# Fitting a nanobody to a RidA family protein

The surface this nanobody covers is a patch of helices and bordering loops on a RidA family protein from an unclassified Ramlibacter. Charged, polar and greasy side chains lie close together there. All structures and binding outcomes here are predictions, with no measurements behind them.

The target: MSIEKIQVGNALDVNKRGTTSVPAAAANGLVYTYGITAIDPQKGGVIAGDIETQTRRVLDNLQMALQAAGSSLSQAVYTTVYLRDIRGDYAGFNKAYDDYFGSNPIPRTVVQAVIRSPDARVQIQIVALQGAGKGGQ

The starting binder: EVQLVESGGGLVQAGGSLRLSCAASGSTVSDYLTGWYRQAPGKQRVVVASILSDGGTAYSNSVKGRFTISRDNAKNTVYLQMNSLKPEDTAVYYCWLPSRGLKDYWGQGTQVTVSS

Predicted structure:
């Protein structure tokens, strides 16, 4: 019936220019995250590292955002992945991604894009089921 | 099979300290994000502190500067050091971690009560 806007309580709630962002929203039993990059969730800023390092950080950041919404990566329905350099990074991205999703694969889209944060090699957004029984959101 | 055993809760006066431990078996505490959550009576379970797979940490604003999350990979254990405790920190504290395949596991909870 309504849209619940989710704050995580860390740097995921603040965009690069210091204004409020909405890391996730919930409606009709689903959670939608924004495009998450490999930021430091306490300090902000994209961490240094190769595609494997950044992919793992992105997935951990997504887990934080989903948990704040009463969800988790285990409830993910669909991922959309943007790679800065798909030809160079696809294999390394998949190595890290499959550590998380390889034994429980879900539908995904993986494409190349110009990512707004210049240090980001990867950006991911997720649709997930919102959990019941976790005390809400 | 994954099991999480929390310990270290109890009754403490405001301003005091407690250290919570979460010993894991059947999953590795450093493979993924893990963390501590709390649930006060009549409230939602909320995140308190997280430690990311690469060792980075994040804290809720209500505990930043007072609580420290850490882990000991050799003991497969996650800790929450709680200093400068306040009555509003009273809650059941849960550890959480995923396993391979991204199944979520929660401990049974440990009660922390902070008296004024």
């Amino acid at each position: 019936m309504s849209i619940e806007k989710i704050q995580v309580g860390n740097a995921l709630d603040v965009n690069k220019r210091g204004t409020t962002s909405v890391p996730a929203a919930a409606a009709n039993g689903l959670v939608y995250t924004y495009g998450i990059t490999a930021i430091d969730p306490q300090k902000g800023g994209v961490i240094a590292g190769d595609i494997e390092t950044q992919t793992r950080r992105v997935l951990d950041n997504l887990q934080m955002a989903l948990q704040a919404a009463g969800s988790s990566l285990s409830q993910a329905v669909y991922t959309t992945v943007y790679l800065r350099d798909i030809r160079g990074d696809y294999a390394g991205f998949n190595k890290a991604y499959d550590d998380y999703f390889g034994s429980n694969p879900i539908p995904r889209t993986v494409v190349q894009a110009v990512i707004r944060s210049p240090d980001a090699r990867v950006q991911i957004q997720i649709v997930a089921l919102q959990g019941a029984g976790k005390g809400g959101q | 099979e994954v099991q999480l055993v929390e310990s270290g809760g109890g009754l403490v006066q405001a301003g005091g300290s407690l250290r919570l431990s979460c010993a894991a078996s059947g999953s590795t505490v450093s493979d993924y994000l893990t963390g501590w959550y709390r649930q006060a009576p009549g409230k939602q379970r909320v995140v308190v502190a997280s430690i990311l797979s690469d060792g980075g940490t994040a804290y809720s604003n209500s505990v930043k500067g007072r609580f420290t999350i850490s882990r000991d990979n050799a003991k497969n254990t996650v800790y929450l050091q709680m200093n400068s405790l306040k009555p509003e920190d009273t809650a059941v504290y849960y550890c959480w971690l995923p396993s391979r395949g991204l199944k979520d596991y929660w401990g049974q909870g440990t009660q922390v009560t902070v008296s004024s």

Numbering runs sequentially along each chain, not by an antibody scheme. The target's helices present R57, D60, Q63, M64, Q67, D99 and Y100, while its loops add P41, Q42 and S72 to S74. All three binder loops, CDR1 to CDR3, make contact. Each candidate is built on the best design so far, the baseline, and compared with it.

## 1. L52->N/W96->L

Is the L52->N/W96->L candidate predicted to be the better binder? No, it is predicted to be far worse. In CDR2, L52 lies against target P41, R57, D60 and M64, whereas asparagine reaches only M64. In CDR3, W96 covers target Q63 and Q67, but leucine covers only Q67. The pose also shifts. Lost packing is a likely cause, and the starting design remains the baseline.

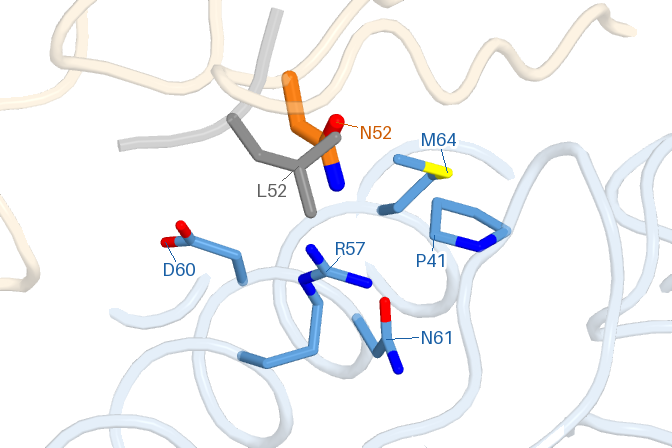
L52->N, with the old side chain gray, the new one orange, and target P41, R57, D60, N61 and M64 blue. Here and below, any dashes link polar atoms that lie close in one sampled model; a bond that most other predictions lack is treated as absent in the text.

## 2. D54->W/Y59->Q

What does D54->W/Y59->Q do to binding? Predicted binding suffers badly. In CDR2, D54 forms a salt bridge with target R57, and the backbone of Y59 hydrogen-bonds to target Q42. Tryptophan cannot supply that negative charge, which may matter, but the candidate has no reliable pose to inspect.

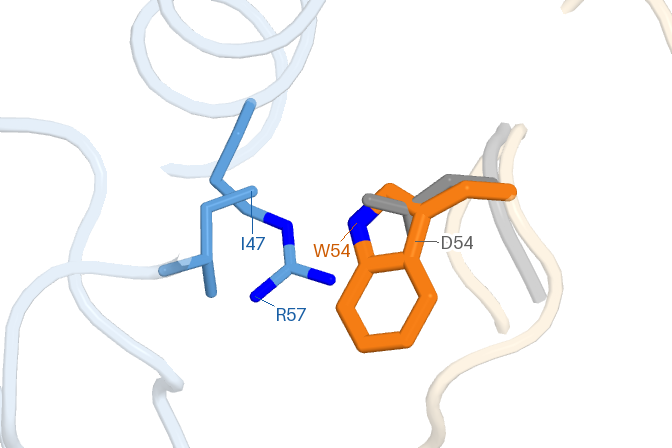
D54->W laid onto the baseline pose, beside target I47 and R57.

## 3. A58->E/L102->F

Could A58->E/L102->F give the binder a tighter hold? No, the modelled hold is much looser. A58 in CDR2 rests on target P41 and M64, and L102 in CDR3 nestles among target L73, S74, Y100 and F101. A charge at the first patch or a bulky ring at the second may fit poorly, though the new contacts are uncertain.

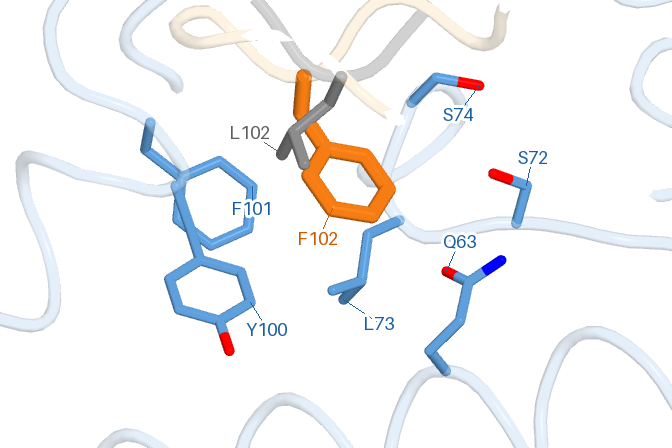
L102->F among target L73, S74, Y100 and F101.

## 4. G56->A/L102->V

Does G56->A/L102->V gain or lose affinity against the baseline? It is predicted to lose affinity. Position 56 in CDR2 only grazes target R57, before and after. The shorter valine keeps none of L102's steady contacts, and binder G101 loses its backbone hydrogen bond to target S103. Even so, either change could be responsible, since replacing glycine can restrict a loop.

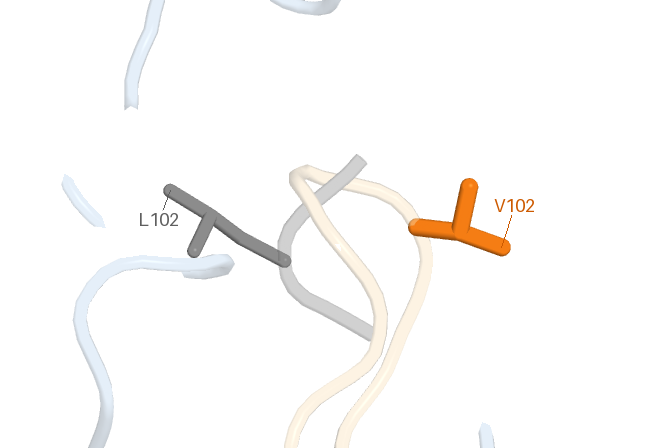
L102->V, with the old binder laid onto the new pose and no target residue near enough to draw.

## 5. S50->K/Y59->H

Would the binder bind better or worse after S50->K/Y59->H? Far worse, by prediction. S50 in CDR2 just brushes target M64, so lysine may bring a long, charged chain up against a greasy one. Histidine could in principle keep Y59's backbone bond to target Q42, but no dependable pose emerges to tell us.

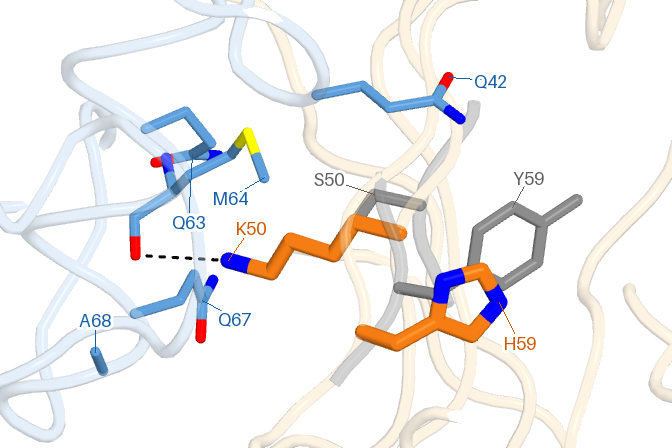
S50->K/Y59->H near target Q42, Q63, M64 and Q67.

## 6. Y32->R/L102->V

Does the Y32->R/L102->V candidate hold the target more tightly? Seemingly yes: its predicted grip improves, and both changes enter the baseline. Y32 in CDR1 bonds to the backbone of target D99 and leans on target Y100, while arginine finds no steady partner. V102 merely skims target S74, and binder G101 and D104 lose hydrogen bonds.

In exchange, binder P98 meets target Q63, and binder R100 lies on target Y100 and bonds through its backbone to target S103. The gain may come from this resettling of CDR3. Since L102->V also appears in candidate 4, its company evidently matters.

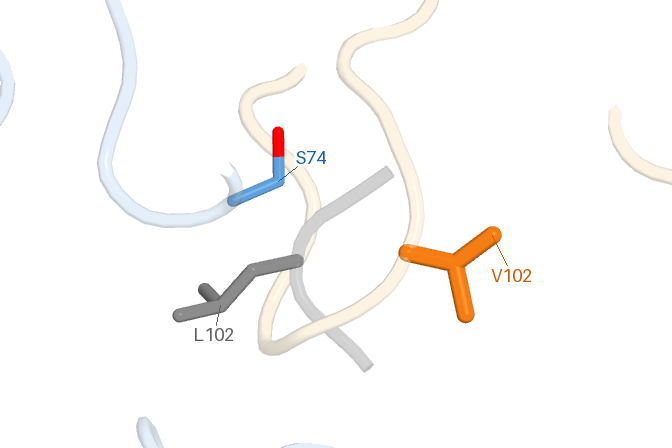
L102->V beside target S74, with the old binder laid onto the new pose.

## 7. T57->N/D104->H

Is T57->N/D104->H expected to make a better binder? No, the prediction is much worse. Position 57 in CDR2 stays at the fringe, near target Q42. In CDR3, histidine presses on target S72, which D104 hardly reaches. Other contacts appear too, but binder L33 leaves target M64, and the recently gained contacts with target Q63 and S103 disappear, perhaps at greater cost.

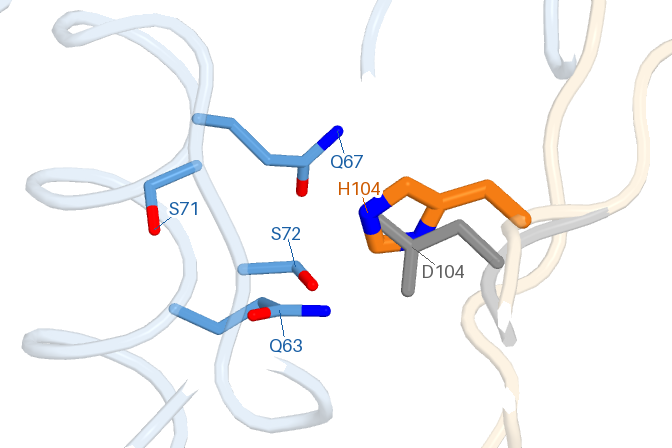
D104->H near target Q63, Q67, S71 and S72.

## 8. S53->F/R100->L

How does S53->F/R100->L affect binding? The computed effect is unfavourable. S53 in CDR2 bonds to target D60 through both backbone and side chain. Phenylalanine keeps only the backbone bond, while lying against target T53, R56 and R57. In CDR3, leucine retains R100's packing on target Y100 but not its bond to target S103. The added packing apparently fails to repay the lost bonds.

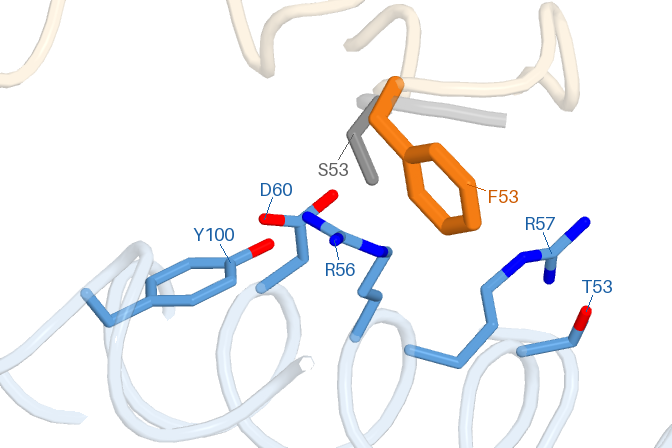
S53->F among target T53, R56, R57, D60 and Y100.

## 9. S53->E/Y59->F

Could S53->E/Y59->F tighten the hold? No, a far looser hold is predicted, with no trustworthy pose. Glutamate replaces a hydroxyl bonded to target D60 with a like charge, so repulsion is plausible. The cost of removing Y59's hydroxyl cannot be separated out, although that residue bonds to target Q42 through its backbone.

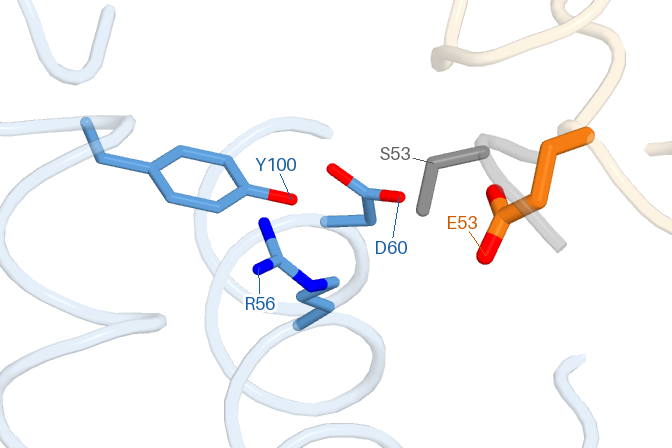
S53->E beside target R56, D60 and Y100.

## 10. L33->H/A58->Q

Is affinity gained or lost with L33->H/A58->Q? Predicted affinity falls. L33 in CDR1 touches target D60, Q63 and M64, and histidine gives up M64. Glutamine keeps A58's contact with target P41, reaches target M64 and bonds to target N10. Despite further new hydrogen bonds elsewhere, the candidate loses, possibly because a polar ring suits position 33 less than leucine does.

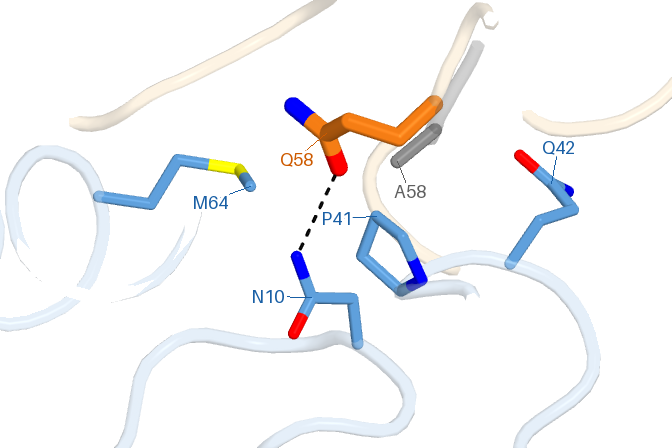
A58->Q among target N10, P41, Q42 and M64.

## 11. G56->P/W96->E

Would binding be better or worse after G56->P/W96->E? Much worse, as modelled. Proline, like glycine, scarcely meets target R57, but it constrains the CDR2 backbone. Glutamate hydrogen-bonds to target Q63 and Q67 where W96 lays a broad ring across them, and binder L33 and L52 both lose target M64. Loop strain or reduced packing could explain the result.

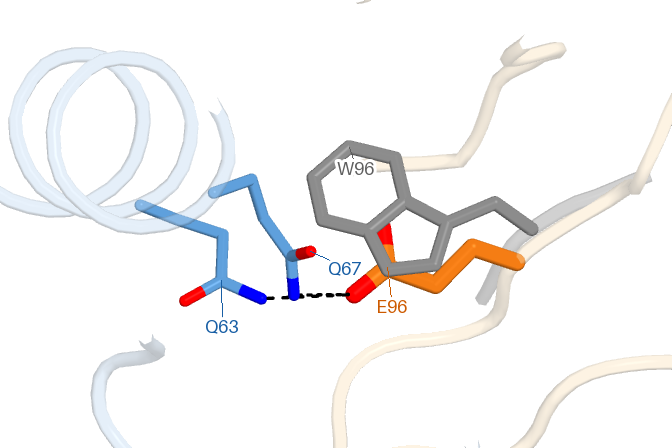
W96->E beside target Q63 and Q67.

## 12. S53->Q/A58->V

Does the S53->Q/A58->V candidate grip more tightly? Seemingly not; its predicted grip loosens. Valine adds target N10 to alanine's contact with target P41. Glutamine, however, rests on target R56 and abandons serine's bonds to target D60, while binder L52 slips off target R57 and D60. That disturbance looks the likelier cause.

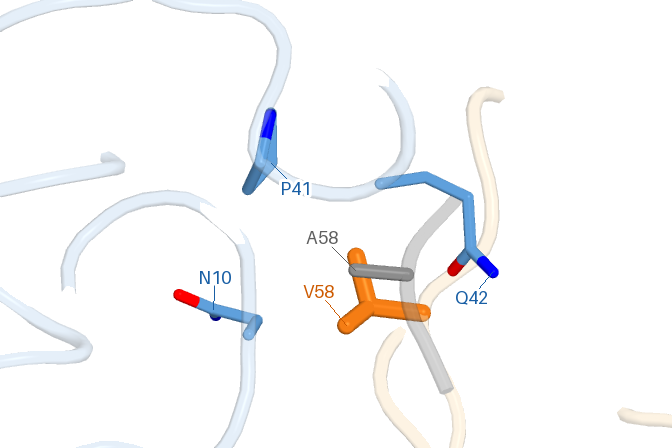
A58->V near target N10, P41 and Q42.

## 13. D54->M/R100->Y

Is the D54->M/R100->Y candidate predicted to bind better? No, far worse. Methionine trades D54's salt bridge with target R57 for packing on target R56. The new CDR3 tyrosine bonds to target D60 and touches target L73 and Y100, but lacks arginine's backbone bond to target S103. As in candidate 2, losing the acid at binder position 54 is a reasonable suspect.

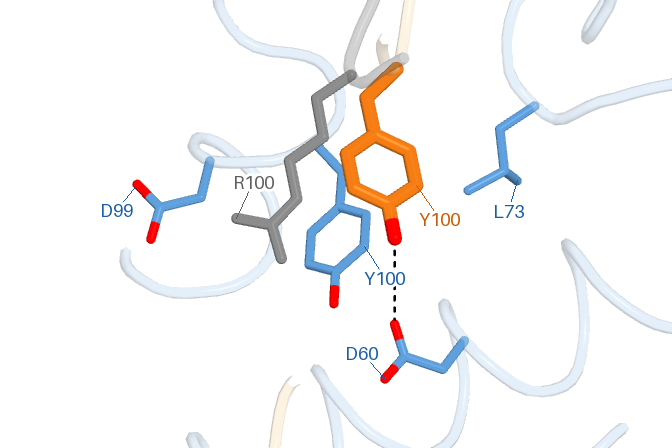
Binder R100->Y among target D60, L73, D99 and Y100.

## 14. L33->I/D54->N

What is the effect of L33->I/D54->N? It is strongly unfavourable for predicted binding. Isoleucine moves the branch point of a side chain that fits against target D60, Q63 and M64. Asparagine keeps aspartate's shape but drops the charge that pairs with target R57. Either could matter, and the candidate cannot be placed with confidence.

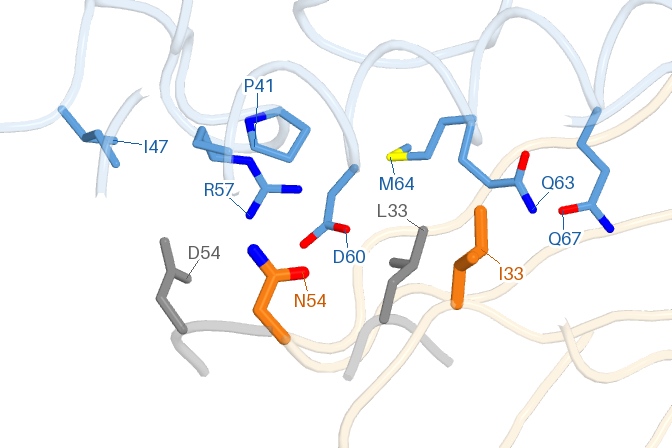
L33->I/D54->N near target R57, D60, Q63 and M64.

## 15. L33->R/D54->N

Could L33->R/D54->N secure a firmer hold? No, the computed hold is far weaker. Arginine might seem a partner for target D60, but it must also fit where leucine meets target Q63 and M64. The charge facing target R57 is again missing. Without a settled pose, we cannot divide the blame.

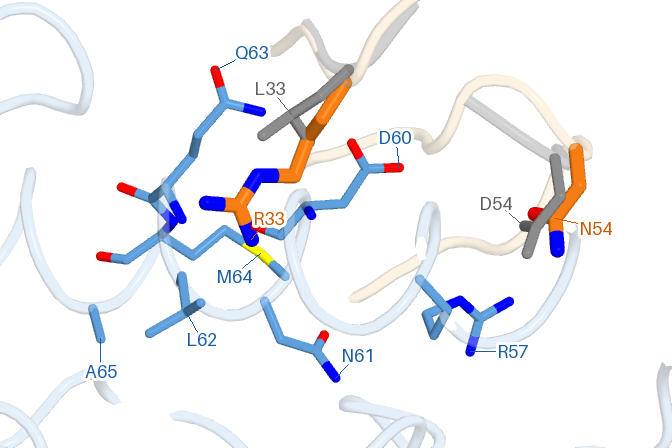
L33->R/D54->N laid onto the baseline pose, near target R57, D60, Q63 and M64.

## 16. S53->R/D54->L

Does S53->R/D54->L raise or lower affinity? Predicted affinity drops sharply. The changes remove both the hydroxyl that bonds to target D60 and the acid that pairs with target R57. They may also put a positive charge near target R56 and R57, though no convincing pose is available to check.

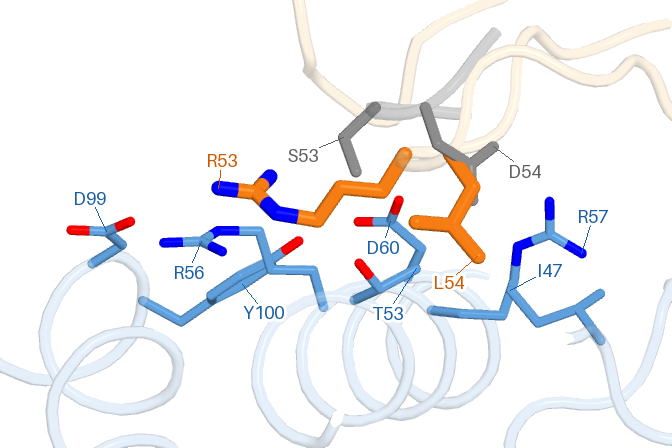
S53->R/D54->L laid onto the baseline pose, near target R56, R57 and D60.

## 17. A58->Y/P98->L

Would the binder fare better or worse after A58->Y/P98->L? Better, by prediction, and both changes join the baseline. Where A58 touches only target P41, tyrosine spreads over target N10, P41, Q42 and M64 and bonds to the backbone of target G9. In CDR3, leucine keeps proline's contact with target Q63 and adds target Y100.

Binder R32 and R100 now form salt bridges with target D99, although binder L33 and L52 release target M64. Broader coverage and the new charge pairs plausibly outweigh the losses.

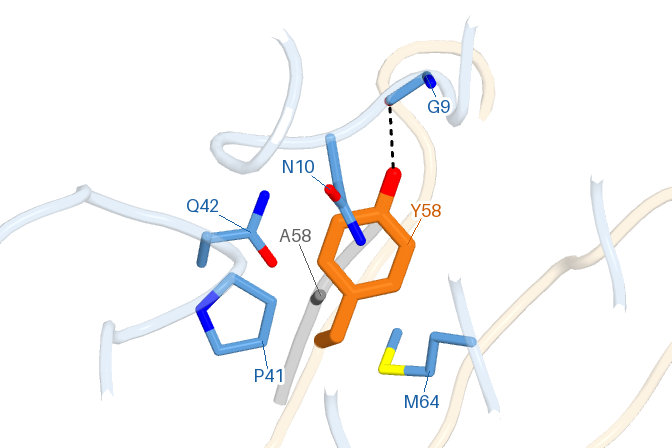
A58->Y among target G9, N10, P41, Q42 and M64.

## 18. S53->T/L98->P

Does the S53->T/L98->P candidate hold on more tightly? Seemingly not; its predicted grip stays similar, so the baseline stands. Threonine preserves serine's bonds to target D60 and Y100 and adds packing on target R56. Proline loses target Y100, and binder R32 loses its salt bridge, but binder L33 and L52 regain target M64. This hints that Y58 contributes more than L98, though threonine could be masking a loss.

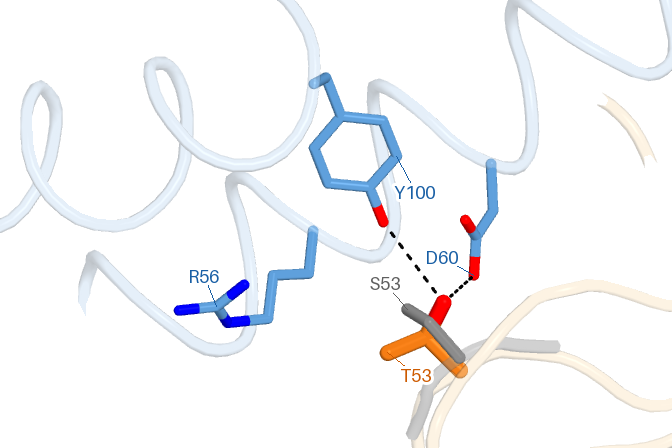
S53->T beside target R56, D60 and Y100.

## What does this target want from a binder?

The best design is candidate 17, which carries Y32->R/A58->Y/P98->L/L102->V. It is predicted to bind far better than the start, and its interface is modelled with confidence.

Its sequence: EVQLVESGGGLVQAGGSLRLSCAASGSTVSDRLTGWYRQAPGKQRVVVASILSDGGTYYSNSVKGRFTISRDNAKNTVYLQMNSLKPEDTAVYYCWLLSRGVKDYWGQGTQVTVSS

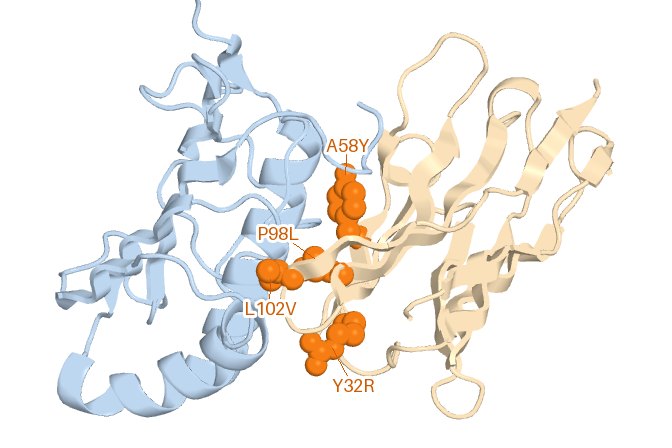
The final complex, with the target pale blue, the binder pale orange and side chains that differ from the start as orange spheres.

In CDR2, the predictions favor an acid at 54 facing target R57, a small hydroxyl side chain at 53 for target D60, and tyrosine at 58 across the loops around target N10 and P41. Along the helix they favor hydrophobic packing, with binder leucines at 33 and 52 near target D60 and tryptophan at 96 over target Q63 and Q67.

In the final model, binder arginines at 32 and 100 pair with target D99, and V102 settles among target L73, S74, Y100 and F101. Binder D104 bonds to target Q63, S72 and S74, while binder position 98 appears to accept leucine or proline.

The predictions discourage removing the charge at binder position 54, putting large side chains at 53, or trading the packing at 33, 52 and 96 for polar groups, even when new hydrogen bonds appear. Because every candidate pairs two changes, each of these preferences remains an inference.